The target is the prepilin-type processing-associated H-X9-DG protein from Nitrobacteraceae.

Target sequence: MSALMTKPVAAPTAIAVSEHLDRLELTMEGQRLELSAGRLRAACKCAHCLRARIDGVFPAQFDGIAITTVAPIGGYAVNIGFSDGHVRGIYPWAYLLQLSAA

Starting binder sequence: QEFKSFKAEFEQGGDKIDLFFDYVRFKDKDGKIKYLIVGIYYNKKTGEVAYFFPEIESDETDEEKLKKIIIEILKELIKKL

Predicted structure:
């Protein structure tokens, strides 16, 4: 089983959900970054989503998706919940930075 | 379906490691009961993060015993980093 390795990335100095709940807003390394809720949902790497990708049933896009919860995990990641009821997503800071650069 | 996530802390090779994992139970096309596991490794000494995605076959029904099996598998994968 291959592993996804990242270099250390400092925690954001600010993290918030946009007024319309459709974007995650971050201040990372002095830079203001935004990630759409749909993009975050489509990028989820939890076991359930990984299973769905393997089974070929993972949606190509997530329309009308909102962020409902944001909770830090151990200083290195954040758990994000979505309006479709999906609450399993764990996003390390390095992964969020990677997603924002793409 | 109910989703549970779990944490473990341990030391390995002089490093202090946080492990966060979840799993999903499924039946493969041969009818075997399997678990797809996602583990997140965080090294408190170096700040490094890694994902692991092992798949295991197990008929274990006790949740606490299953967690121990999963943790041992993830520890073995971490040794290979």

All structures and binding effects described here are computed predictions, not laboratory measurements.

## Candidate 1: D22F and F26E

The starting binder is the first template. Its Asp22 rests against target Ala47, and its Phe26 against target Arg51. With D22F and F26E, the candidate scores far below the template. No reliable binding arrangement is predicted, so the contacts cannot show which mutation is responsible.

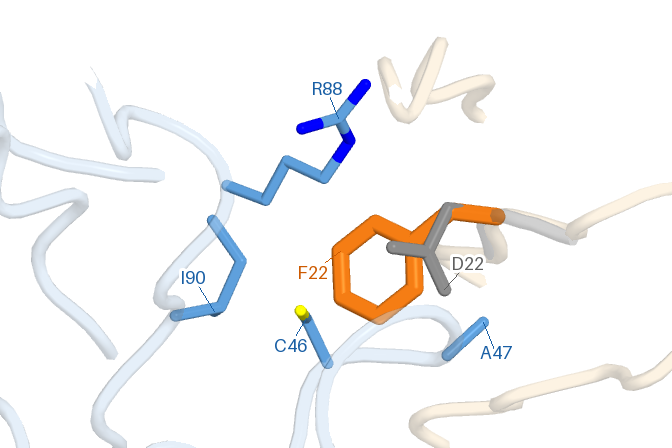
D22F overlaid on the template's pose, with the old side chain gray, the new one orange, and target Cys46, Ala47, Arg88 and Ile90 blue. Each close-up shows one of several predicted models, with close polar atoms joined by dashes; the discussion ignores those that don't recur across predictions.

## Candidate 2: V38L and P54I

V38L enlarges a valine touching target Ala47, and P54I replaces a loop proline beside target Met1. The pair ranks lower. Ile54 still meets Met1, but Leu38 only grazes target Lys45, Cys46 and Ala47, and binder Glu55 loses its salt bridge to target Arg51. Leucine may fit poorly here, though its effect is not isolated.

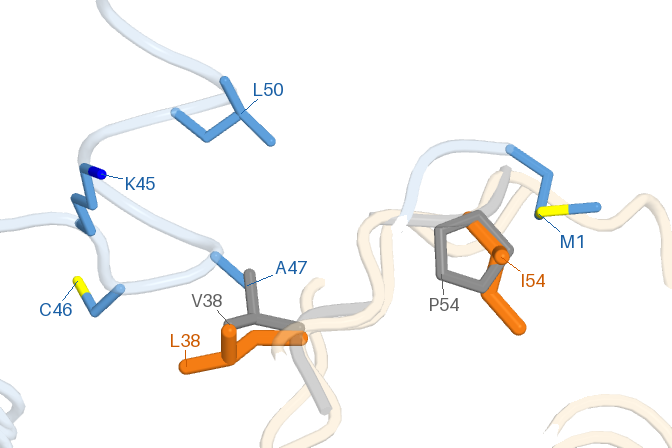
V38L and P54I with target Met1, Lys45, Cys46, Ala47 and Leu50.

## Candidate 3: F26Q and F53W

F26Q removes the ring against target Arg51, while F53W enlarges the one touching target Met1 and Leu50. The score is essentially unchanged, and the template stays. Gln26 hydrogen-bonds to Arg51 and Trp53 meets target Ser2, Ala3 and Leu50, apparently an even exchange.

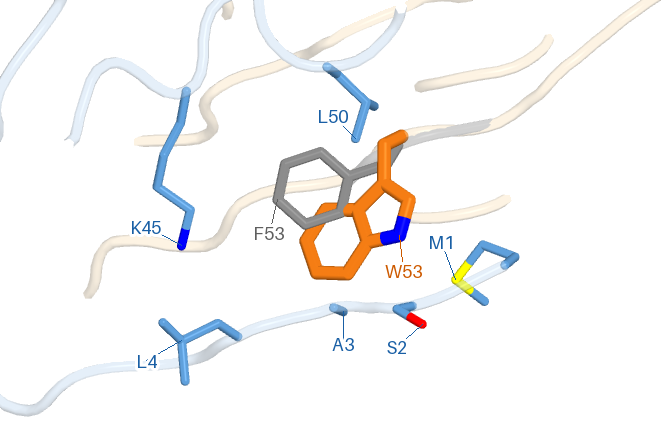
F53W with target Met1, Ser2, Ala3 and Leu50.

## Candidate 4: G13N, F20D, E48K and V49T

Binder Gly13 has no steady partner, Phe20 covers target Ile73 and Ile90, and Glu48 touches target Met5. Binder Val49 pairs its backbone with target Thr6 and contacts target Pro92. Mutating all four ranks far lower and leaves no dependable complex. Placing aspartate's charge against two isoleucines is one plausible cause.

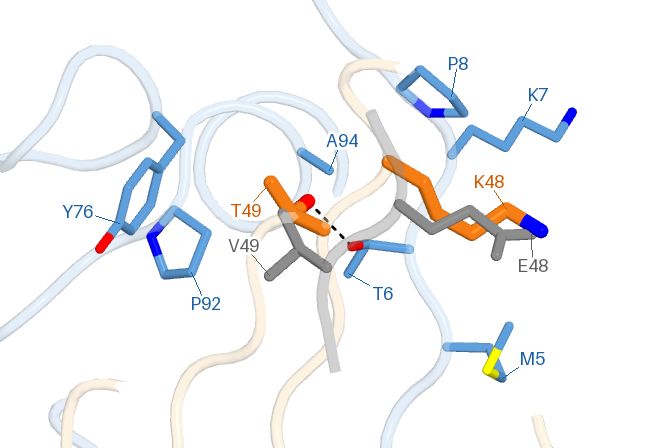
V49T and E48K with target Met5, Thr6, Pro8 and Pro92.

## Candidate 5: V38F and G47V

V38F puts a ring where valine meets target Ala47, and G47V replaces a glycine that skims target Pro8. This candidate is inferior by the score. Phe38 reaches target Lys45, Cys46 and Ala47, and Val47 leans on Pro8, but binder Tyr51 loses Lys45. The ring may gain its contacts at a neighbour's expense.

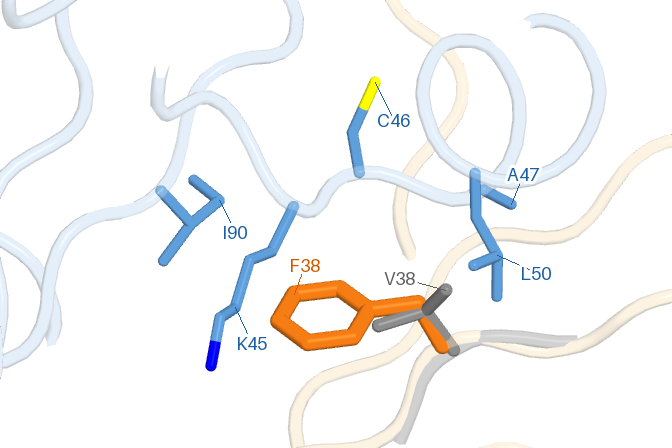
V38F with target Lys45, Cys46, Ala47, Leu50 and Ile90.

## Candidate 6: L36Q

L36Q changes a leucine in the third strand that lies against target Leu50 and Arg51. It scores above the template and takes its place. Gln36 keeps both contacts and adds a hydrogen bond to Arg51. Glutamine probably suits this site because its methylenes preserve the packing while its amide can accept a bond from arginine.

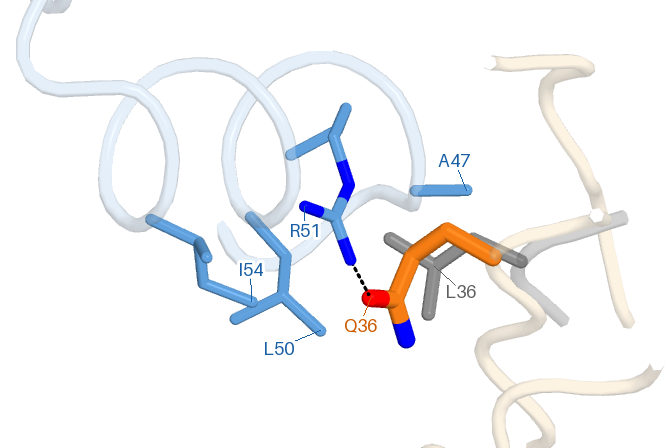
L36Q with target Ala47, Leu50, Arg51 and Ile54.

## Candidate 7: D22Q

Binder Asp22 touches target Cys46 and Ala47, hydrogen-bonding to the latter's backbone. D22Q ranks about level and is not kept. Gln22 bonds to the backbones of target Ala47 and Arg88, while binder Asp18 loses a hydrogen bond to target Tyr76, so gain and loss may cancel.

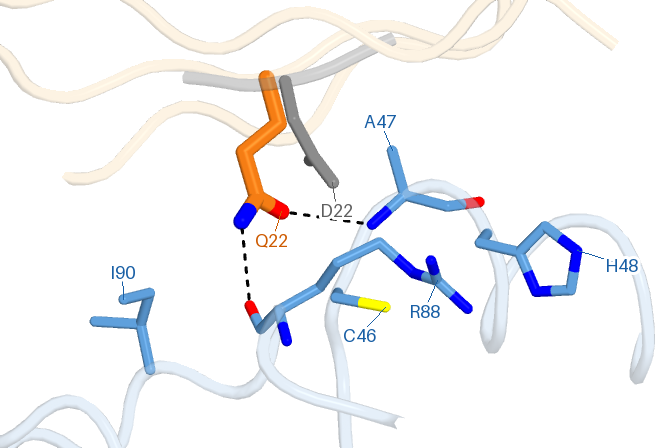
D22Q with target Cys46, Ala47, His48 and Arg88.

## Candidate 8: F26Y, Q36L, V38N and E48K

F26Y and Q36L alter two partners of target Arg51, the latter restoring the original leucine. V38N replaces the valine against target Cys46, Ala47 and Leu50, and E48K reverses the charge beside target Met5. The result is far inferior by the score, with no trustworthy placement. Losing the Gln36 hydrogen bond probably contributes, as may a polar asparagine on a largely nonpolar patch.

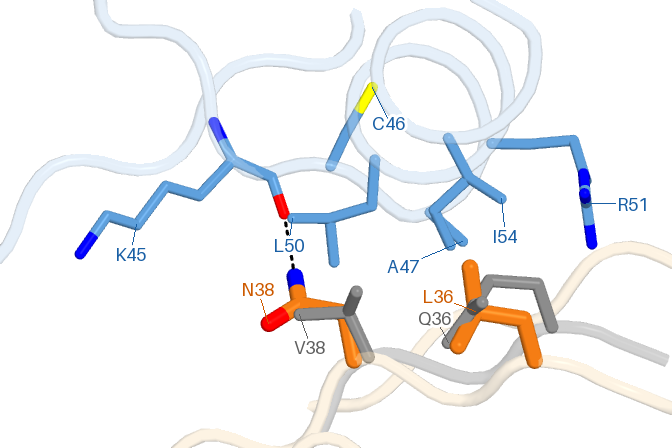
Q36L and V38N with target Cys46, Ala47, Leu50 and Arg51.

## Candidate 9: Y51M and F53E

Binder Tyr51 pairs its backbone with target Leu4 and contacts target Lys45 and Pro92, while Phe53 touches target Ser2 and Leu50. Y51M with F53E ranks higher and becomes the template. Met51 preserves the tyrosine's contacts and also nestles against Leu4, and Glu53 retains Leu50. Flexible methionine may fit more closely, but the credit belongs to the pair.

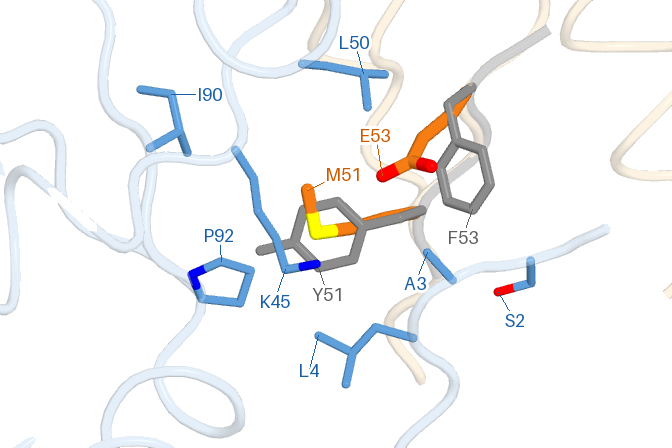
Y51M and F53E with target Ser2, Leu4, Lys45, Leu50 and Pro92.

## Candidate 10: V38Y

V38Y alone replaces the valine resting on target Cys46, Ala47 and Leu50. It scores below the template. Tyr38 gains target Lys45 and a hydrogen bond to the backbone of target Ile90, but gives up Leu50. Together with the leucine and phenylalanine variants, this suggests that a compact fit matters more here than reach.

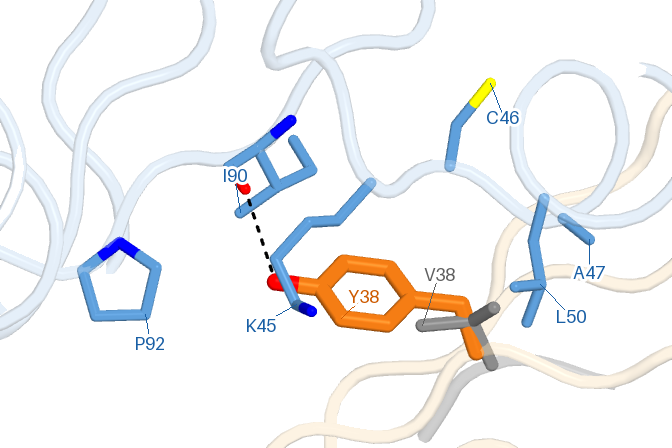
V38Y with target Lys45, Cys46, Ala47, Leu50 and Ile90.

## Candidate 11: L81Q

L81Q changes the binder's terminal leucine, which touches target Met5. The ranking hardly moves, and the template is retained. Gln81 has no lasting target contact, implying that the leucine contributes little.

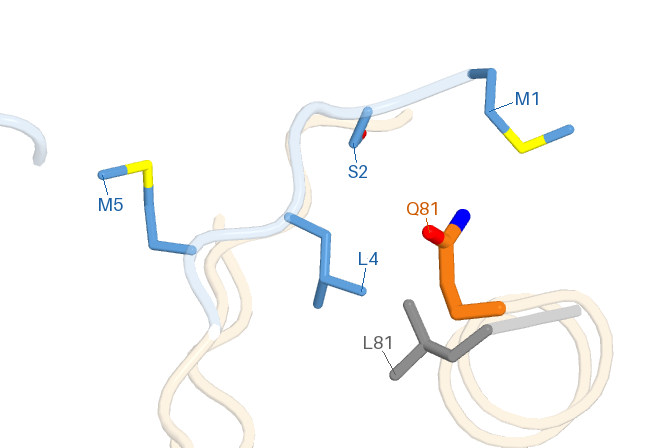
L81Q with target Met1, Ser2, Leu4 and Met5.

## Candidate 12: K7R and L81Q

K7R, at a first-strand position with no stable target contact, accompanies L81Q beside target Met5. The candidate scores on a par with the template and is not adopted. Arg7 finds no steady partner, while Gln81 now touches Met5, so that contact seems to matter little either way.

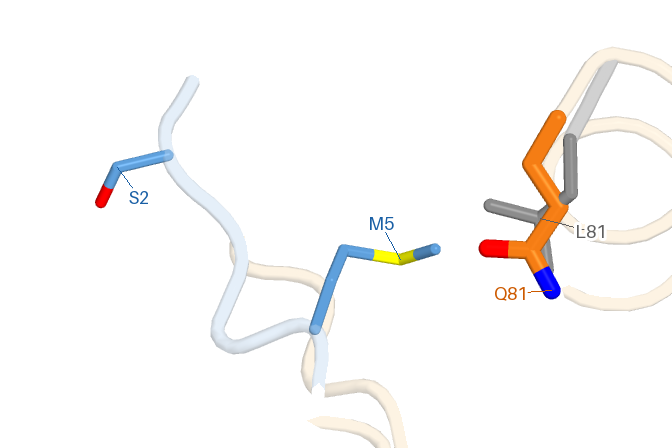
L81Q with target Ser2 and Met5.

## Candidate 13: E2N and F3P

E2N changes a glutamate without a regular target partner, and F3P removes a ring lying on target Val87 and Arg88. The score is comparable, and neither mutation is kept. Asn2 stays unengaged and Pro3 meets target His48 instead, suggesting that this end of the binder is adaptable.

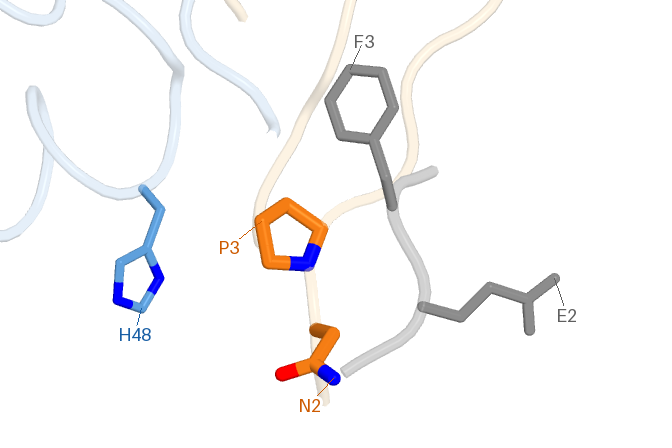
F3P and E2N with target His48, the template overlaid on the new pose.

## Candidate 14: F20V, Y23W, E48L and I71T

Binder Phe20 covers target Ile73 and Ile90, and Tyr23 bonds through its backbone to target Arg88. Binder Glu48 only brushes target Met5, Thr6 and Pro8, and Ile71, in the helix, has no steady contact. The fourfold mutant is superior by the score and becomes the template.

Val20 retains Ile90, Trp23 keeps the backbone bond, Leu48 settles against Met5, and Thr71 remains unengaged. Leucine is a plausible match for nonpolar methionine, although no single mutation can be credited.

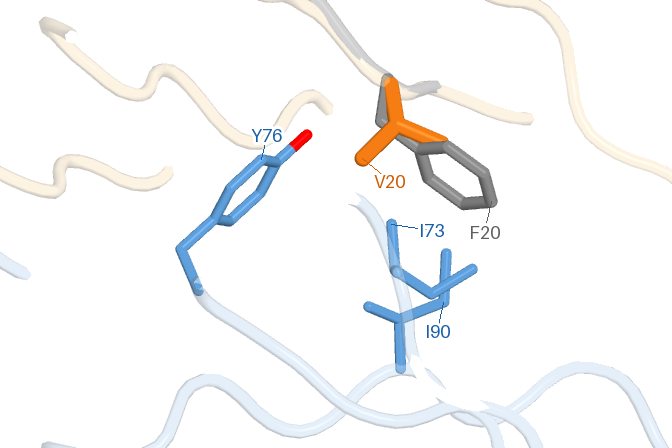
F20V with target Ile73, Tyr76 and Ile90.

## Candidate 15: E53A and E55G

E53A trims the glutamate touching target Ala3 and Leu50, and E55G removes the one salt-bridged to target Arg51. The candidate ranks lower. Ala53 scarcely reaches Leu50, and Gly55 holds no contact. Lost packing and charge pairing are likely causes, and glycine may also loosen its strand.

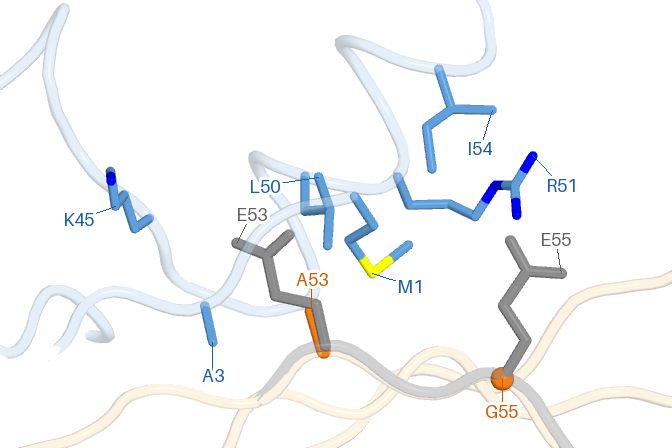
E53A and E55G with target Ala3, Lys45, Leu50 and Arg51.

## Candidate 16: Q1I and E55K

Q1I replaces a glutamine that skims target Gly85 and Val87, while E55K reverses the charge paired with target Arg51. The pair scores far below the template. The binder shifts, Ile1 lands on target Ala47, His48 and Arg51, and Lys55 has no stable partner. Repulsion from Arg51 may contribute, as may the relocated terminus.

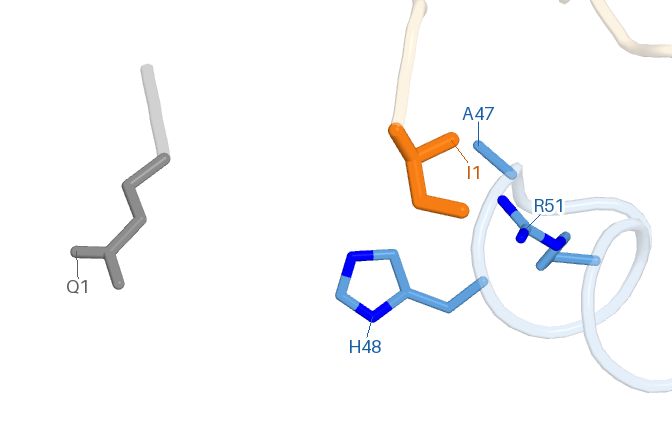
Q1I with target Ala47, His48 and Arg51, the template overlaid on the new pose.

## Candidate 17: Q36D and T46F

Binder Gln36 contacts target Ala47 and Leu50 and hydrogen-bonds to target Arg51, whereas Thr46 just grazes target Pro8. Q36D with T46F ranks far lower. Asp36 forms a salt bridge to Arg51 but loses the glutamine's packing, and Phe46 remains marginal. The binder moves, breaking Val20's contact with target Ile90 and Asp22's bond to Ala47. Aspartate may be too short to reach Arg51 without disturbing the rest.

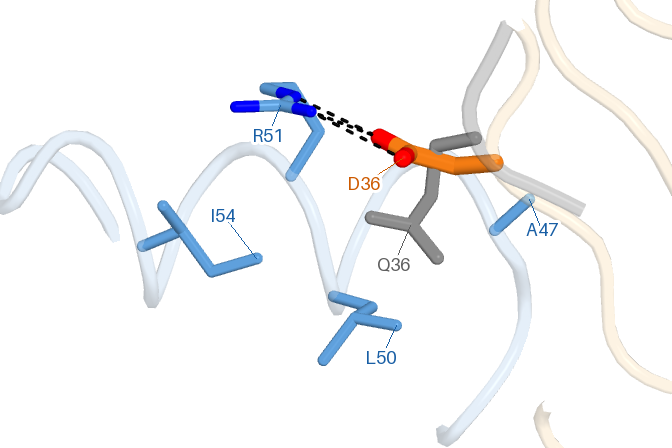
Q36D with target Ala47, Leu50, Arg51 and Ile54.

## The resulting design

Candidate 14 is the best overall and scores far above the start. It carries F20V, Y23W, L36Q, E48L, Y51M, F53E and I71T.

Final binder sequence: QEFKSFKAEFEQGGDKIDLVFDWVRFKDKDGKIKYQIVGIYYNKKTGLVAMFEPEIESDETDEEKLKKIITEILKELIKKL

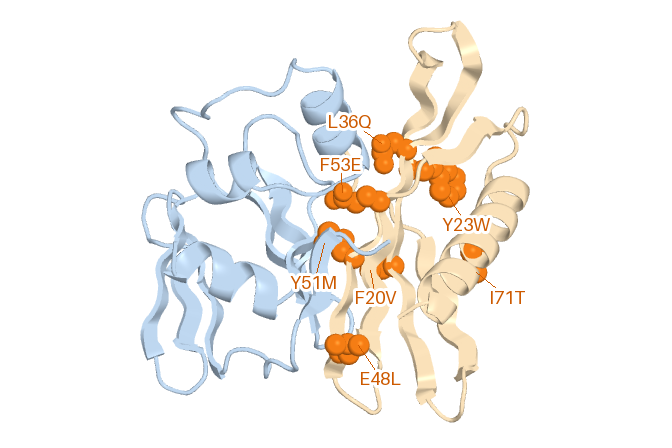
The final complex, with the target pale blue, the binder pale orange and side chains that differ from the start as orange spheres.

The predictions favor a binder strand that pairs, through Val49 and Met51, with the backbone of target Ala3, Leu4 and Thr6. Nonpolar side chains accompany it: Leu48 on target Met5, Met51 on target Leu4 and Pro92, and Val20 and Ile40 on target Ile90. Support for the new residues among these comes only from combined mutations.

Against the target's helix, they favor a compact valine at binder position 38, a polar residue at 22 that bonds to the backbone of target Ala47, and Gln36 and Glu55 as partners for target Arg51. Binder positions 3 and 81 appear tolerant. The changes to avoid are added bulk at 38 and, on evidence from combined mutations, aspartate at 20 or 36, lysine at 48 and loss of the negative charge at 55.